Mutating a nanobody against an Rv3235 family protein

The target, an Rv3235 family protein from Pseudoclavibacter alba: MTRIAAMASRHAAASIAATERAATLPNPEPLAGNLGRSIIEVLAGVRDIDNLARWLSDEVYRHLLARTQYESRARRARRLVIRRPNVRHLGTRVQQLTPGIAECVVLLDMGTRVRAVALRLEWQSDRWRATSFHVL

The starting nanobody: QVQLQESGGGLVQPGGSLRLSCAASGSPLSKMLTGWYRQDPGKGRELVALIFDETFKVYAGSVKGRFTISRDNAKNTVYLEMSSLKPEDTAVYYCNAQYLFGGEDSDGFWGQGTQVTVSS

The predicted pose of the binder on its target:
């Protein structure tokens, strides 16, 4: 095998591997929808944040935890009862920017209003993880 | 700060069509989640349609295939095209807009409503 043929083979293999990596990543849409709903439930105080931990980056976990504690204090100050929100998924849009990075918007019907959860999902090691979230 | 004004309601026969308009001032609708709700007297408002952007629109099941939401960013106006109207569509229709990013305010902004009446 000549050196030129070996170099061409490595370039072809690298291109095929990149294509196969993109094509083999799981669809992030179901996770985005589930995370969007679950984040609302965590903020409402009816879901344990540790149910989500494996799908969150460390930064998002800390951010969500801090916000959950703030919401809990606000509810106590207003003498509000913890109630499970009646959340109905309306739709999820996913835009994959590159293989392994997806920006998502989840729309949720809360009965009295519609909420939107914006997520950035990144493929990290063996799963999609949320690397940012915003409740709109 | 943001003001919404609905127009285009009225009386129409079953099977007829109407186009509702919601003109906004104070902020671009392109930066907002915008939609239409409707309300019978004594009941809560129910979602009819939402537009996030050109590629992400949501409809209530009862109006899917008959109503179309759209937005003209240059005119800062959101529309609801209603066709094949039924008596059950009779309601006050409200425009709603909420900021997409940058705030945790839950309220957003409502118009005053426009009456749609579908009757023989």
């Amino acid at each position: 095998m000549t050196r030129i043929a070996a170099m061409a083979s490595r370039h072809a293999a690298a291109s095929i591997a990149a294509t196969e990596r993109a094509a083999t990543l799981p669809n992030p849409e179901p996770l985005a929808g589930n995370l969007g709903r679950s984040i609302i439930e965590v903020l409402a105080g009816v879901r344990d944040i540790d149910n989500l931990a494996r799908w969150l980056s460390d930064e998002v976990y800390r951010h969500l935890l801090a916000r959950t504690q703030y919401e809990s204090r606000a509810r106590r100050a207003r003498r509000l009862v913890i109630r499970r929100p009646n959340v109905r998924h309306l739709g999820t849009r996913v835009q994959q920017l590159t293989p392994g990075i997806a920006e998502c918007v989840v729309l949720l019907d809360m009965g009295t209003r519609v909420r939107a959860v914006a997520l950035r999902l990144e493929w990290q090691s063996d799963r999609w993880r949320a690397t940012s979230f915003h409740v709109l | 700060q943001v003001q919404l004004q609905e127009s285009g309601g009225g009386l129409v026969q079953p099977g007829g069509s109407l186009r509702l308009s919601c003109a906004a001032s104070g902020s671009p609708l392109s930066k907002m989640l915008t939609g239409w709700y409707r309300q019978d007297p004594g009941k809560g408002r129910e979602l009819v349609a939402l537009i996030f952007d050109e590629t992400f629109k949501v409809y209530a099941g009862s109006v899917k295939g008959r109503f179309t939401i759209s937005r003209d960013n240059a005119k800062n106006t959101v529309y609801l095209e209603m066709s094949s109207l039924k008596p059950e569509d009779t309601a006050v229709y409200y425009c709603n807009a909420q900021y997409l990013f940058g705030g945790e305010d839950s309220d957003g902004f409502w118009g005053q409503g426009t009456q749609v009446t579908v009757s023989s």

The site spans target strands carrying Leu90 to Arg93, Gln95, Val105, Leu107, Met110 and Val114 to Ala116, along with loop residues Thr112, Arg113 and Leu136. The nanobody approaches with its three binding loops, CDR1 to CDR3, and one framework residue. Numbering is sequential along each chain, rather than by an antibody scheme. Every structure and outcome here is computed, with no experimental measurement behind it.

Mutations are in the nanobody, and each mutant is compared with the working design, the best so far.

1. What happens on changing aspartate 53 to arginine in CDR2 and phenylalanine 101 to valine in CDR3?

Result: The modelled interface deteriorates sharply, and the starting design stays. Asp53 forms a salt bridge with target Arg93, and Phe101 rests against target Leu136; the mutant cannot be placed reliably. Setting one arginine opposite another plausibly causes repulsion, though the two mutations cannot be judged separately.

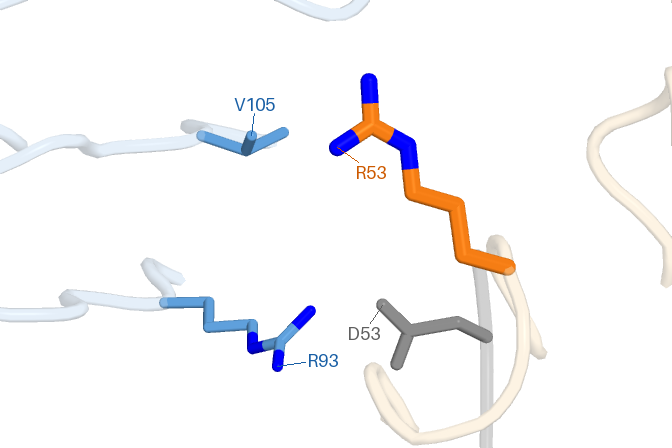
Aspartate 53 to arginine near target Arg93 and Val105, with the old side chain gray, the new one orange and target residues blue. Here and below, any dashes link polar atoms that lie close in one sampled model; only those that persist from model to model count as bonds in the text.

2. How does phenylalanine 52 to arginine, in CDR2, affect the complex?

Result: The mutant is predicted to bind more weakly and is set aside. Phe52 lies against target Val105, whereas the arginine version has no dependable placement. A charged group probably suits this nonpolar spot poorly.

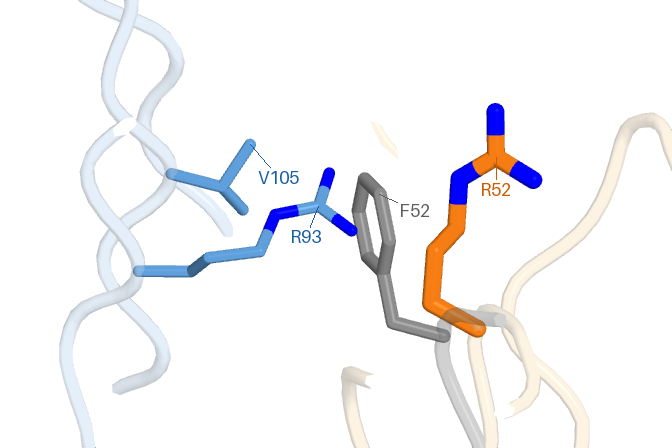
Phenylalanine 52 to arginine, superimposed near target Arg93 and Val105.

3. What about phenylalanine 56 to arginine, further along CDR2?

Result: This is predicted to destabilize the complex severely, so it is dropped. The ring of Phe56 covers target Gly91, Thr92, Arg93, Val105 and Leu107. With arginine, the binding geometry becomes uncertain, suggesting that a flexible, charged chain cannot replace this broad hydrophobic surface.

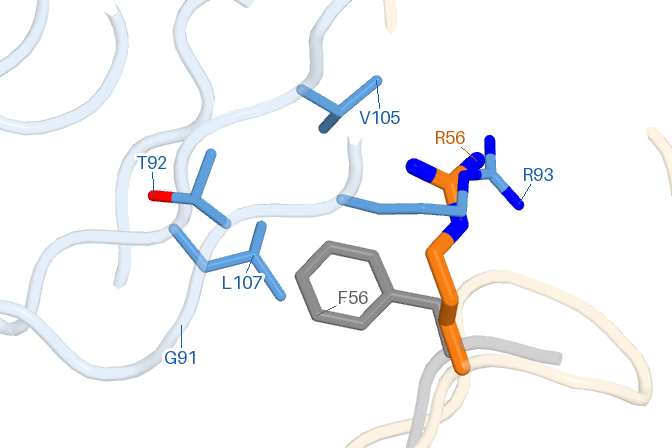
Phenylalanine 56 to arginine, superimposed near target Gly91, Thr92, Arg93, Val105 and Leu107.

4. What follows from phenylalanine 52 to valine in CDR2, together with leucine 100 to threonine in CDR3?

Result: Predicted binding is worse, and neither mutation is kept. Before the change, Phe52 contacts target Val105 and Leu100 only grazes target Leu136; afterwards, no arrangement is convincing. Valine may be too small to stand in for the ring, but the threonine could also contribute.

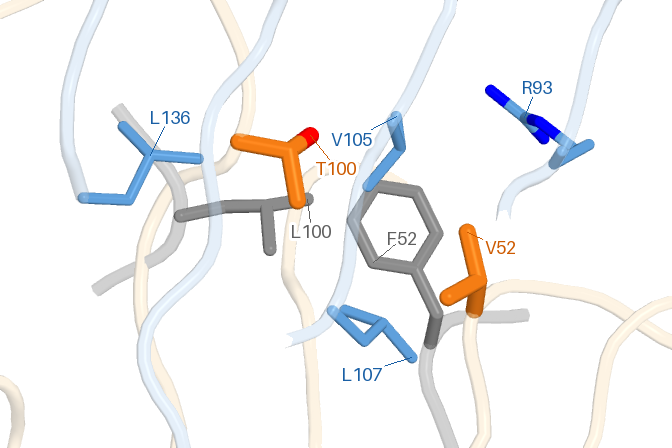
Phenylalanine 52 to valine and leucine 100 to threonine, with target Arg93, Val105, Leu107 and Leu136.

5. How does the nanobody respond to phenylalanine 101 to glycine, in CDR3?

Result: The modelled interface improves greatly, and this becomes the working design. Gly101 keeps little of the old contact with target Leu136. However, nanobody Phe52 now reaches that leucine, and Gly103 gains a backbone hydrogen bond with target Arg113. Removing the bulky ring seems to let the loop settle more favorably.

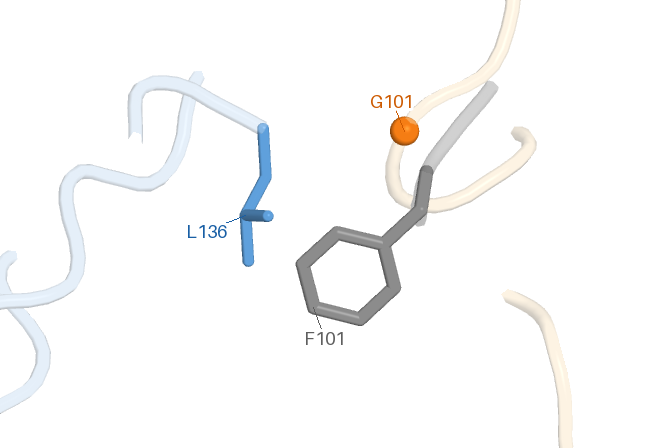
Phenylalanine 101 to glycine, superimposed beside target Leu136.

6. What do leucine 50 to arginine in CDR2 and aspartate 107 to asparagine in CDR3 do together?

Result: The mutant is predicted to bind far more weakly and is discarded. In the working design, Leu50 sits against target Val114 and Asp107 brushes target Thr112; the mutant's position is unresolved. Forcing a charge into a hydrophobic contact is the likelier problem, although neither mutation is tested alone.

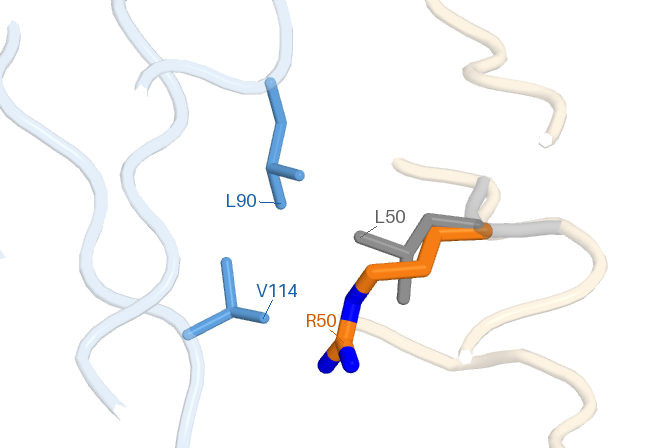
Leucine 50 to arginine, superimposed near target Leu90 and Val114.

7. Within CDR3, what comes of glycine 103 to proline with serine 106 to aspartate?

Result: The pair is predicted to stabilize the complex, and both are carried forward. Pro103 gives up the glycine's backbone bond with target Arg113, and Asp106, like the serine, touches the target only lightly. Elsewhere, Leu100 and Gly102 gain backbone hydrogen bonds with target Arg113 and Arg115 respectively, and Asp107 settles against target Thr112, while Phe52 leaves target Leu136. Proline may stiffen the loop and aspartate may complement the nearby arginines, but their shares are unknown.

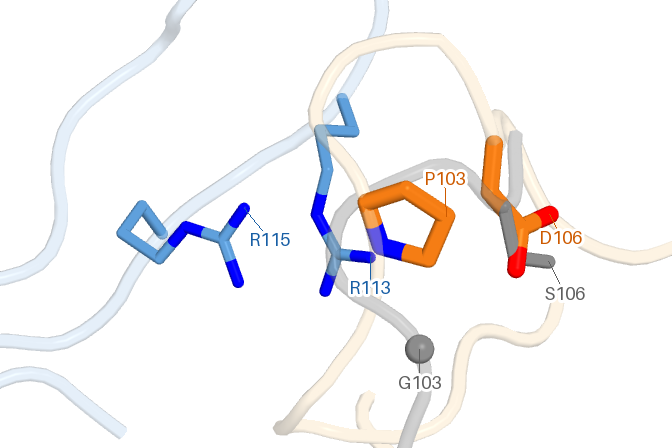
Glycine 103 to proline and serine 106 to aspartate, superimposed near target Arg113 and Arg115.

8. What is the effect of threonine 55 to phenylalanine in CDR2, plus aspartate 106 to valine in CDR3?

Result: The modelled interface deteriorates, leaving the working design unchanged. Phe55 lacks the threonine's hydroxyl and loses its hydrogen bond to target Arg93, while Val106 has no lasting contact. The backbone bonds from Tyr99 and Leu100 to target Arg113, and from Gly102 to target Arg115, also disappear. Either mutation could be responsible.

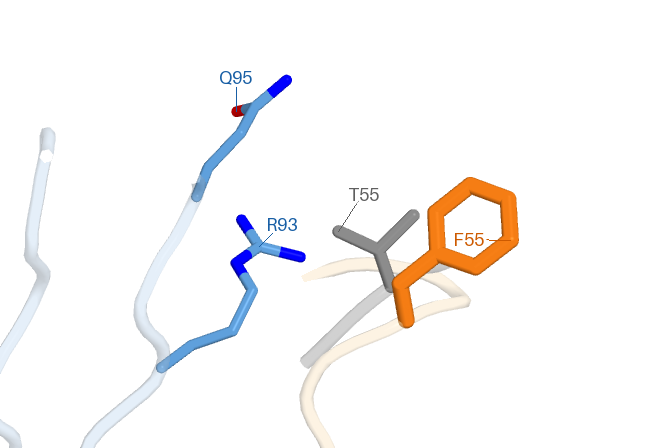
Threonine 55 to phenylalanine, with target Arg93 and Gln95.

9. How do leucine 100 to valine and glycine 101 to valine, neighbors in CDR3, fare?

Result: Predicted binding is essentially unchanged, and the working design stays. Val100 retains the backbone bond with target Arg113, both valines contact target Leu136, and Asp106 adds a backbone bond with that same arginine. Position 101 apparently tolerates a modest side chain, at least beside Val100, but the added contacts bring no net gain.

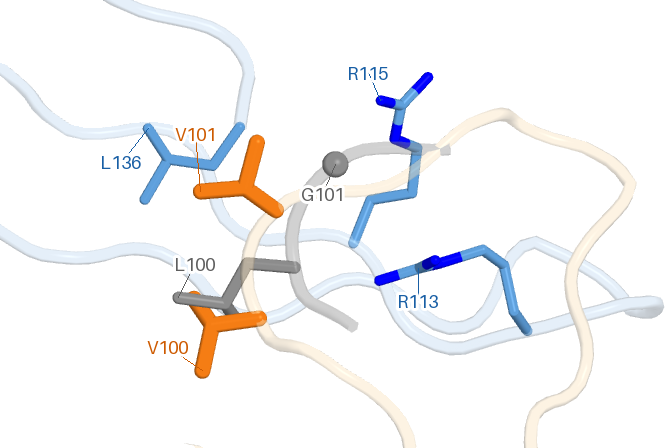
Leucine 100 to valine and glycine 101 to valine, with target Arg113, Arg115 and Leu136.

10. What does aspartate 53 to tyrosine do in CDR2?

Result: Much weaker binding is predicted, and the mutation is rejected. Tyrosine removes the negative charge that pairs with target Arg93, and the nanobody no longer docks in a well-defined way. This single change suggests that the small acidic side chain matters, although the added bulk may also hurt.

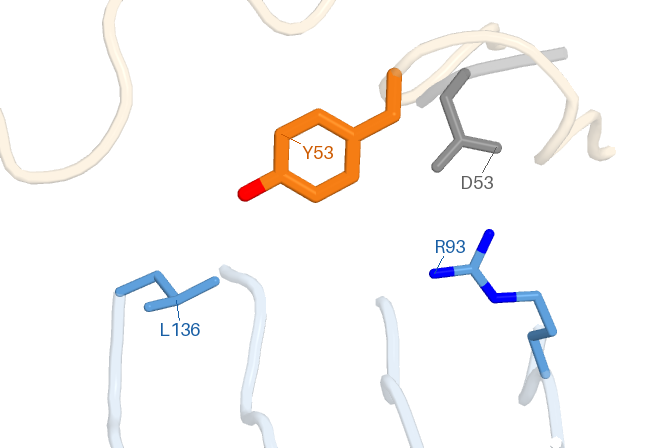
Aspartate 53 to tyrosine, superimposed near target Arg93 and Leu136.

11. What happens when phenylalanine 52 to isoleucine in CDR2 accompanies proline 103 to tryptophan in CDR3?

Result: The modelled interface deteriorates markedly, so neither is adopted. Phe52 spans target Val105 and Leu107, but Ile52 holds only Leu107. Trp103 makes a backbone bond with target Arg113, which proline merely skims, while Asp107 loses its packing against target Thr112. All the replacements tried for Phe52 point toward a need for its ring, though here losing the proline may matter too.

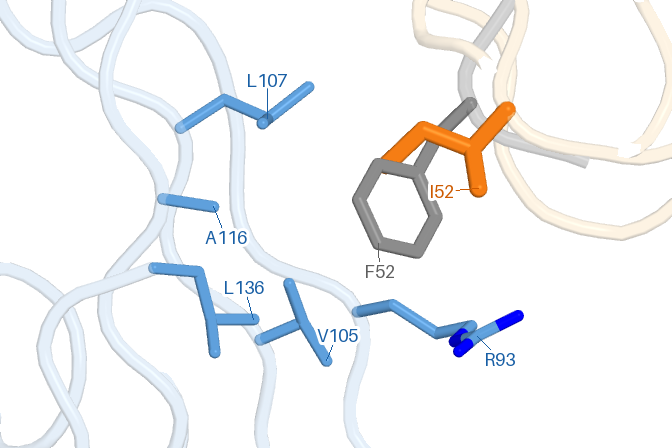
Phenylalanine 52 to isoleucine, with target Arg93, Val105, Leu107, Ala116 and Leu136.

12. And aspartate 53 to asparagine in CDR2, combined with aspartate 106 to serine in CDR3?

Result: This mutant is predicted to bind worse and is not retained. Asn53 resembles aspartate in shape but is neutral, and the salt bridge to target Arg93 vanishes; Thr55 switches to a backbone bond with that arginine. Ser106 remains peripheral, yet Leu100 and Gly102 lose their backbone bonds with target Arg113 and Arg115. Both mutants that replace Asp106 lose these bonds, hinting that it supports the loop, though each also alters CDR2.

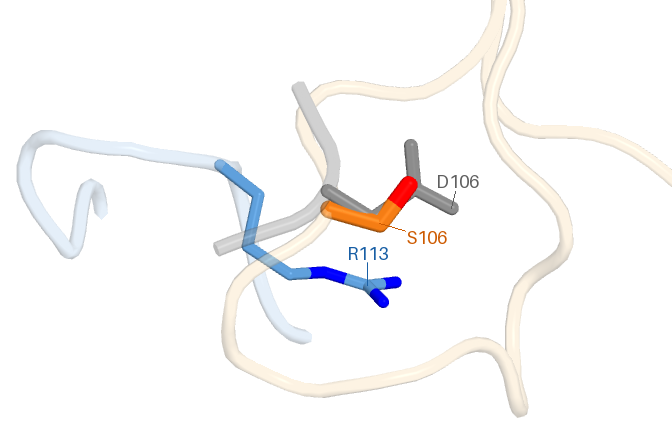
Aspartate 106 to serine, beside target Arg113.

13. Where do tyrosine 99 to asparagine and glutamate 104 to methionine, both in CDR3, lead?

Result: They are predicted to destabilize the complex and are left behind. Met104 trades a salt bridge with target Arg115 for packing against target Met110. Asn99 lacks the tyrosine's backbone bond with target Arg113, and Leu100 loses its own, although Phe52 regains target Leu136. The new nonpolar contacts seemingly fail to repay the lost polar ones.

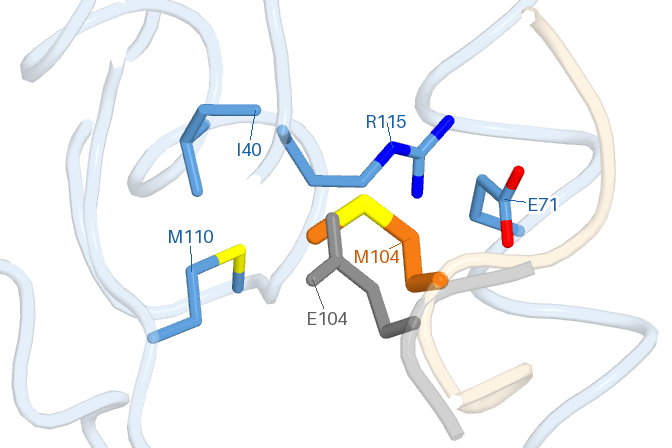
Glutamate 104 to methionine, superimposed near target Met110 and Arg115.

14. What comes of threonine 34 to valine in CDR1 alongside glutamate 104 to aspartate in CDR3?

Result: The mutant is predicted to bind more tightly and becomes the working design. Neither threonine nor valine at 34 makes a persistent target contact, and Asp104 preserves the salt bridge with target Arg115. The contacts therefore do not explain the gain. A shorter, less mobile acid or better packing within the nanobody might contribute.

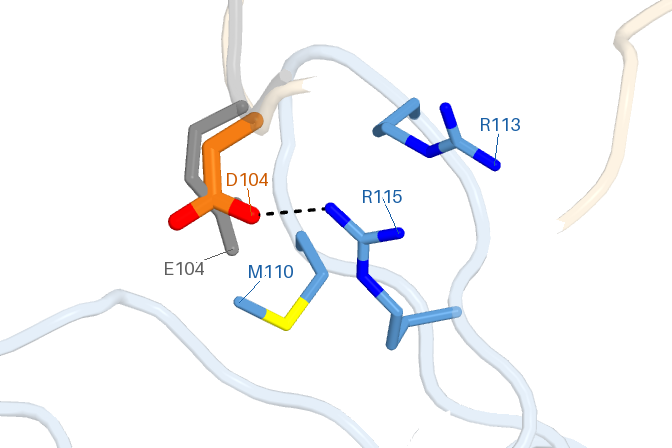
Glutamate 104 to aspartate, with target Met110, Arg113 and Arg115.

15. In the present CDR3, what does glycine 101 to phenylalanine do?

Result: Predicted binding weakens, so glycine stays. Gly101 only brushes target Arg113, Arg115 and Leu136, whereas the restored ring lies against Leu136. As in mutant 5, that contact comes with a poorer outcome, perhaps because so large a group constrains the loop.

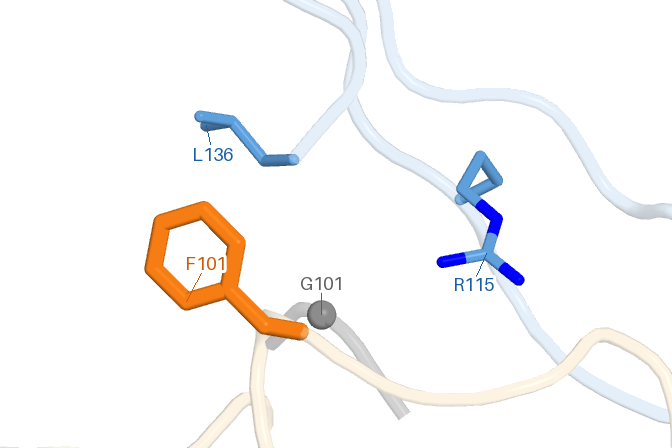
Glycine 101 to phenylalanine, with target Arg115 and Leu136.

16. How does glycine 102 to leucine, also in CDR3, turn out?

Result: The modelled interface deteriorates, and the mutation is not kept. Leu102 loses the glycine's backbone bond with target Arg115, and a new backbone bond between Asp106 and target Arg113 does not compensate. Glycine may permit a loop shape that leucine adopts less easily.

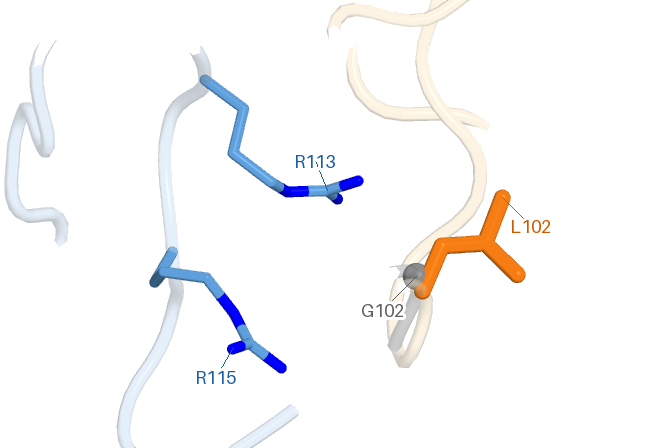
Glycine 102 to leucine, with target Arg113 and Arg115.

The best design overall is mutant 14, which has a confidently modelled interface and is predicted to bind far better than the start. It carries Val34, Gly101, Pro103, Asp104 and Asp106.

Its sequence: QVQLQESGGGLVQPGGSLRLSCAASGSPLSKMLVGWYRQDPGKGRELVALIFDETFKVYAGSVKGRFTISRDNAKNTVYLEMSSLKPEDTAVYYCNAQYLGGPDDDDGFWGQGTQVTVSS

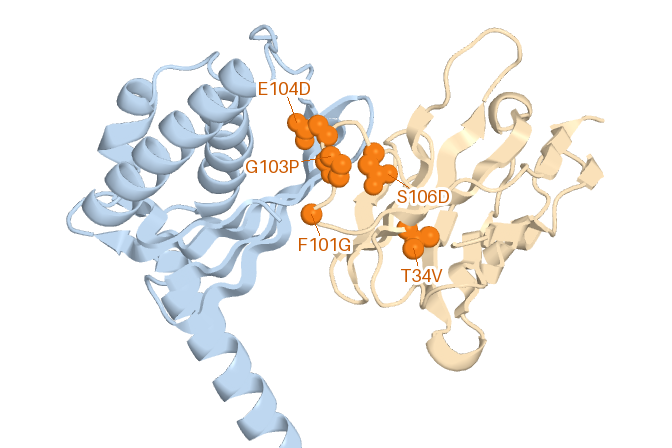
The final complex, with the target pale blue, the nanobody pale orange and side chains that differ from the start as orange spheres.

What does this target want from a binder? The predictions favor hydrophobic cover for its strands: aromatic Phe52 and Phe56 over target Val105 and Leu107, Leu33 and Leu50 on target Val114, and framework Leu47 with Val58 on target Leu90. Of these, positions 33, 47 and 58 are never varied. The target's arginines call for polar partners, with acidic Asp53 and the Thr55 hydroxyl at Arg93, and an acid at nanobody position 104 for Arg115.

In CDR3, loop shape appears to count for more than bulk. Gln98, Tyr99 and Gly102 hydrogen-bond with target Val114, Arg113 and Arg115 respectively, while Leu100 meets target Leu136 and Asp107 meets target Thr112. The models favor a small residue at 101, glycine at 102, and Pro103 together with Asp106. They argue against arginine in the hydrophobic patch, shrinking Phe52, removing the acids that face arginines, and adding bulky side chains at 101 or 102.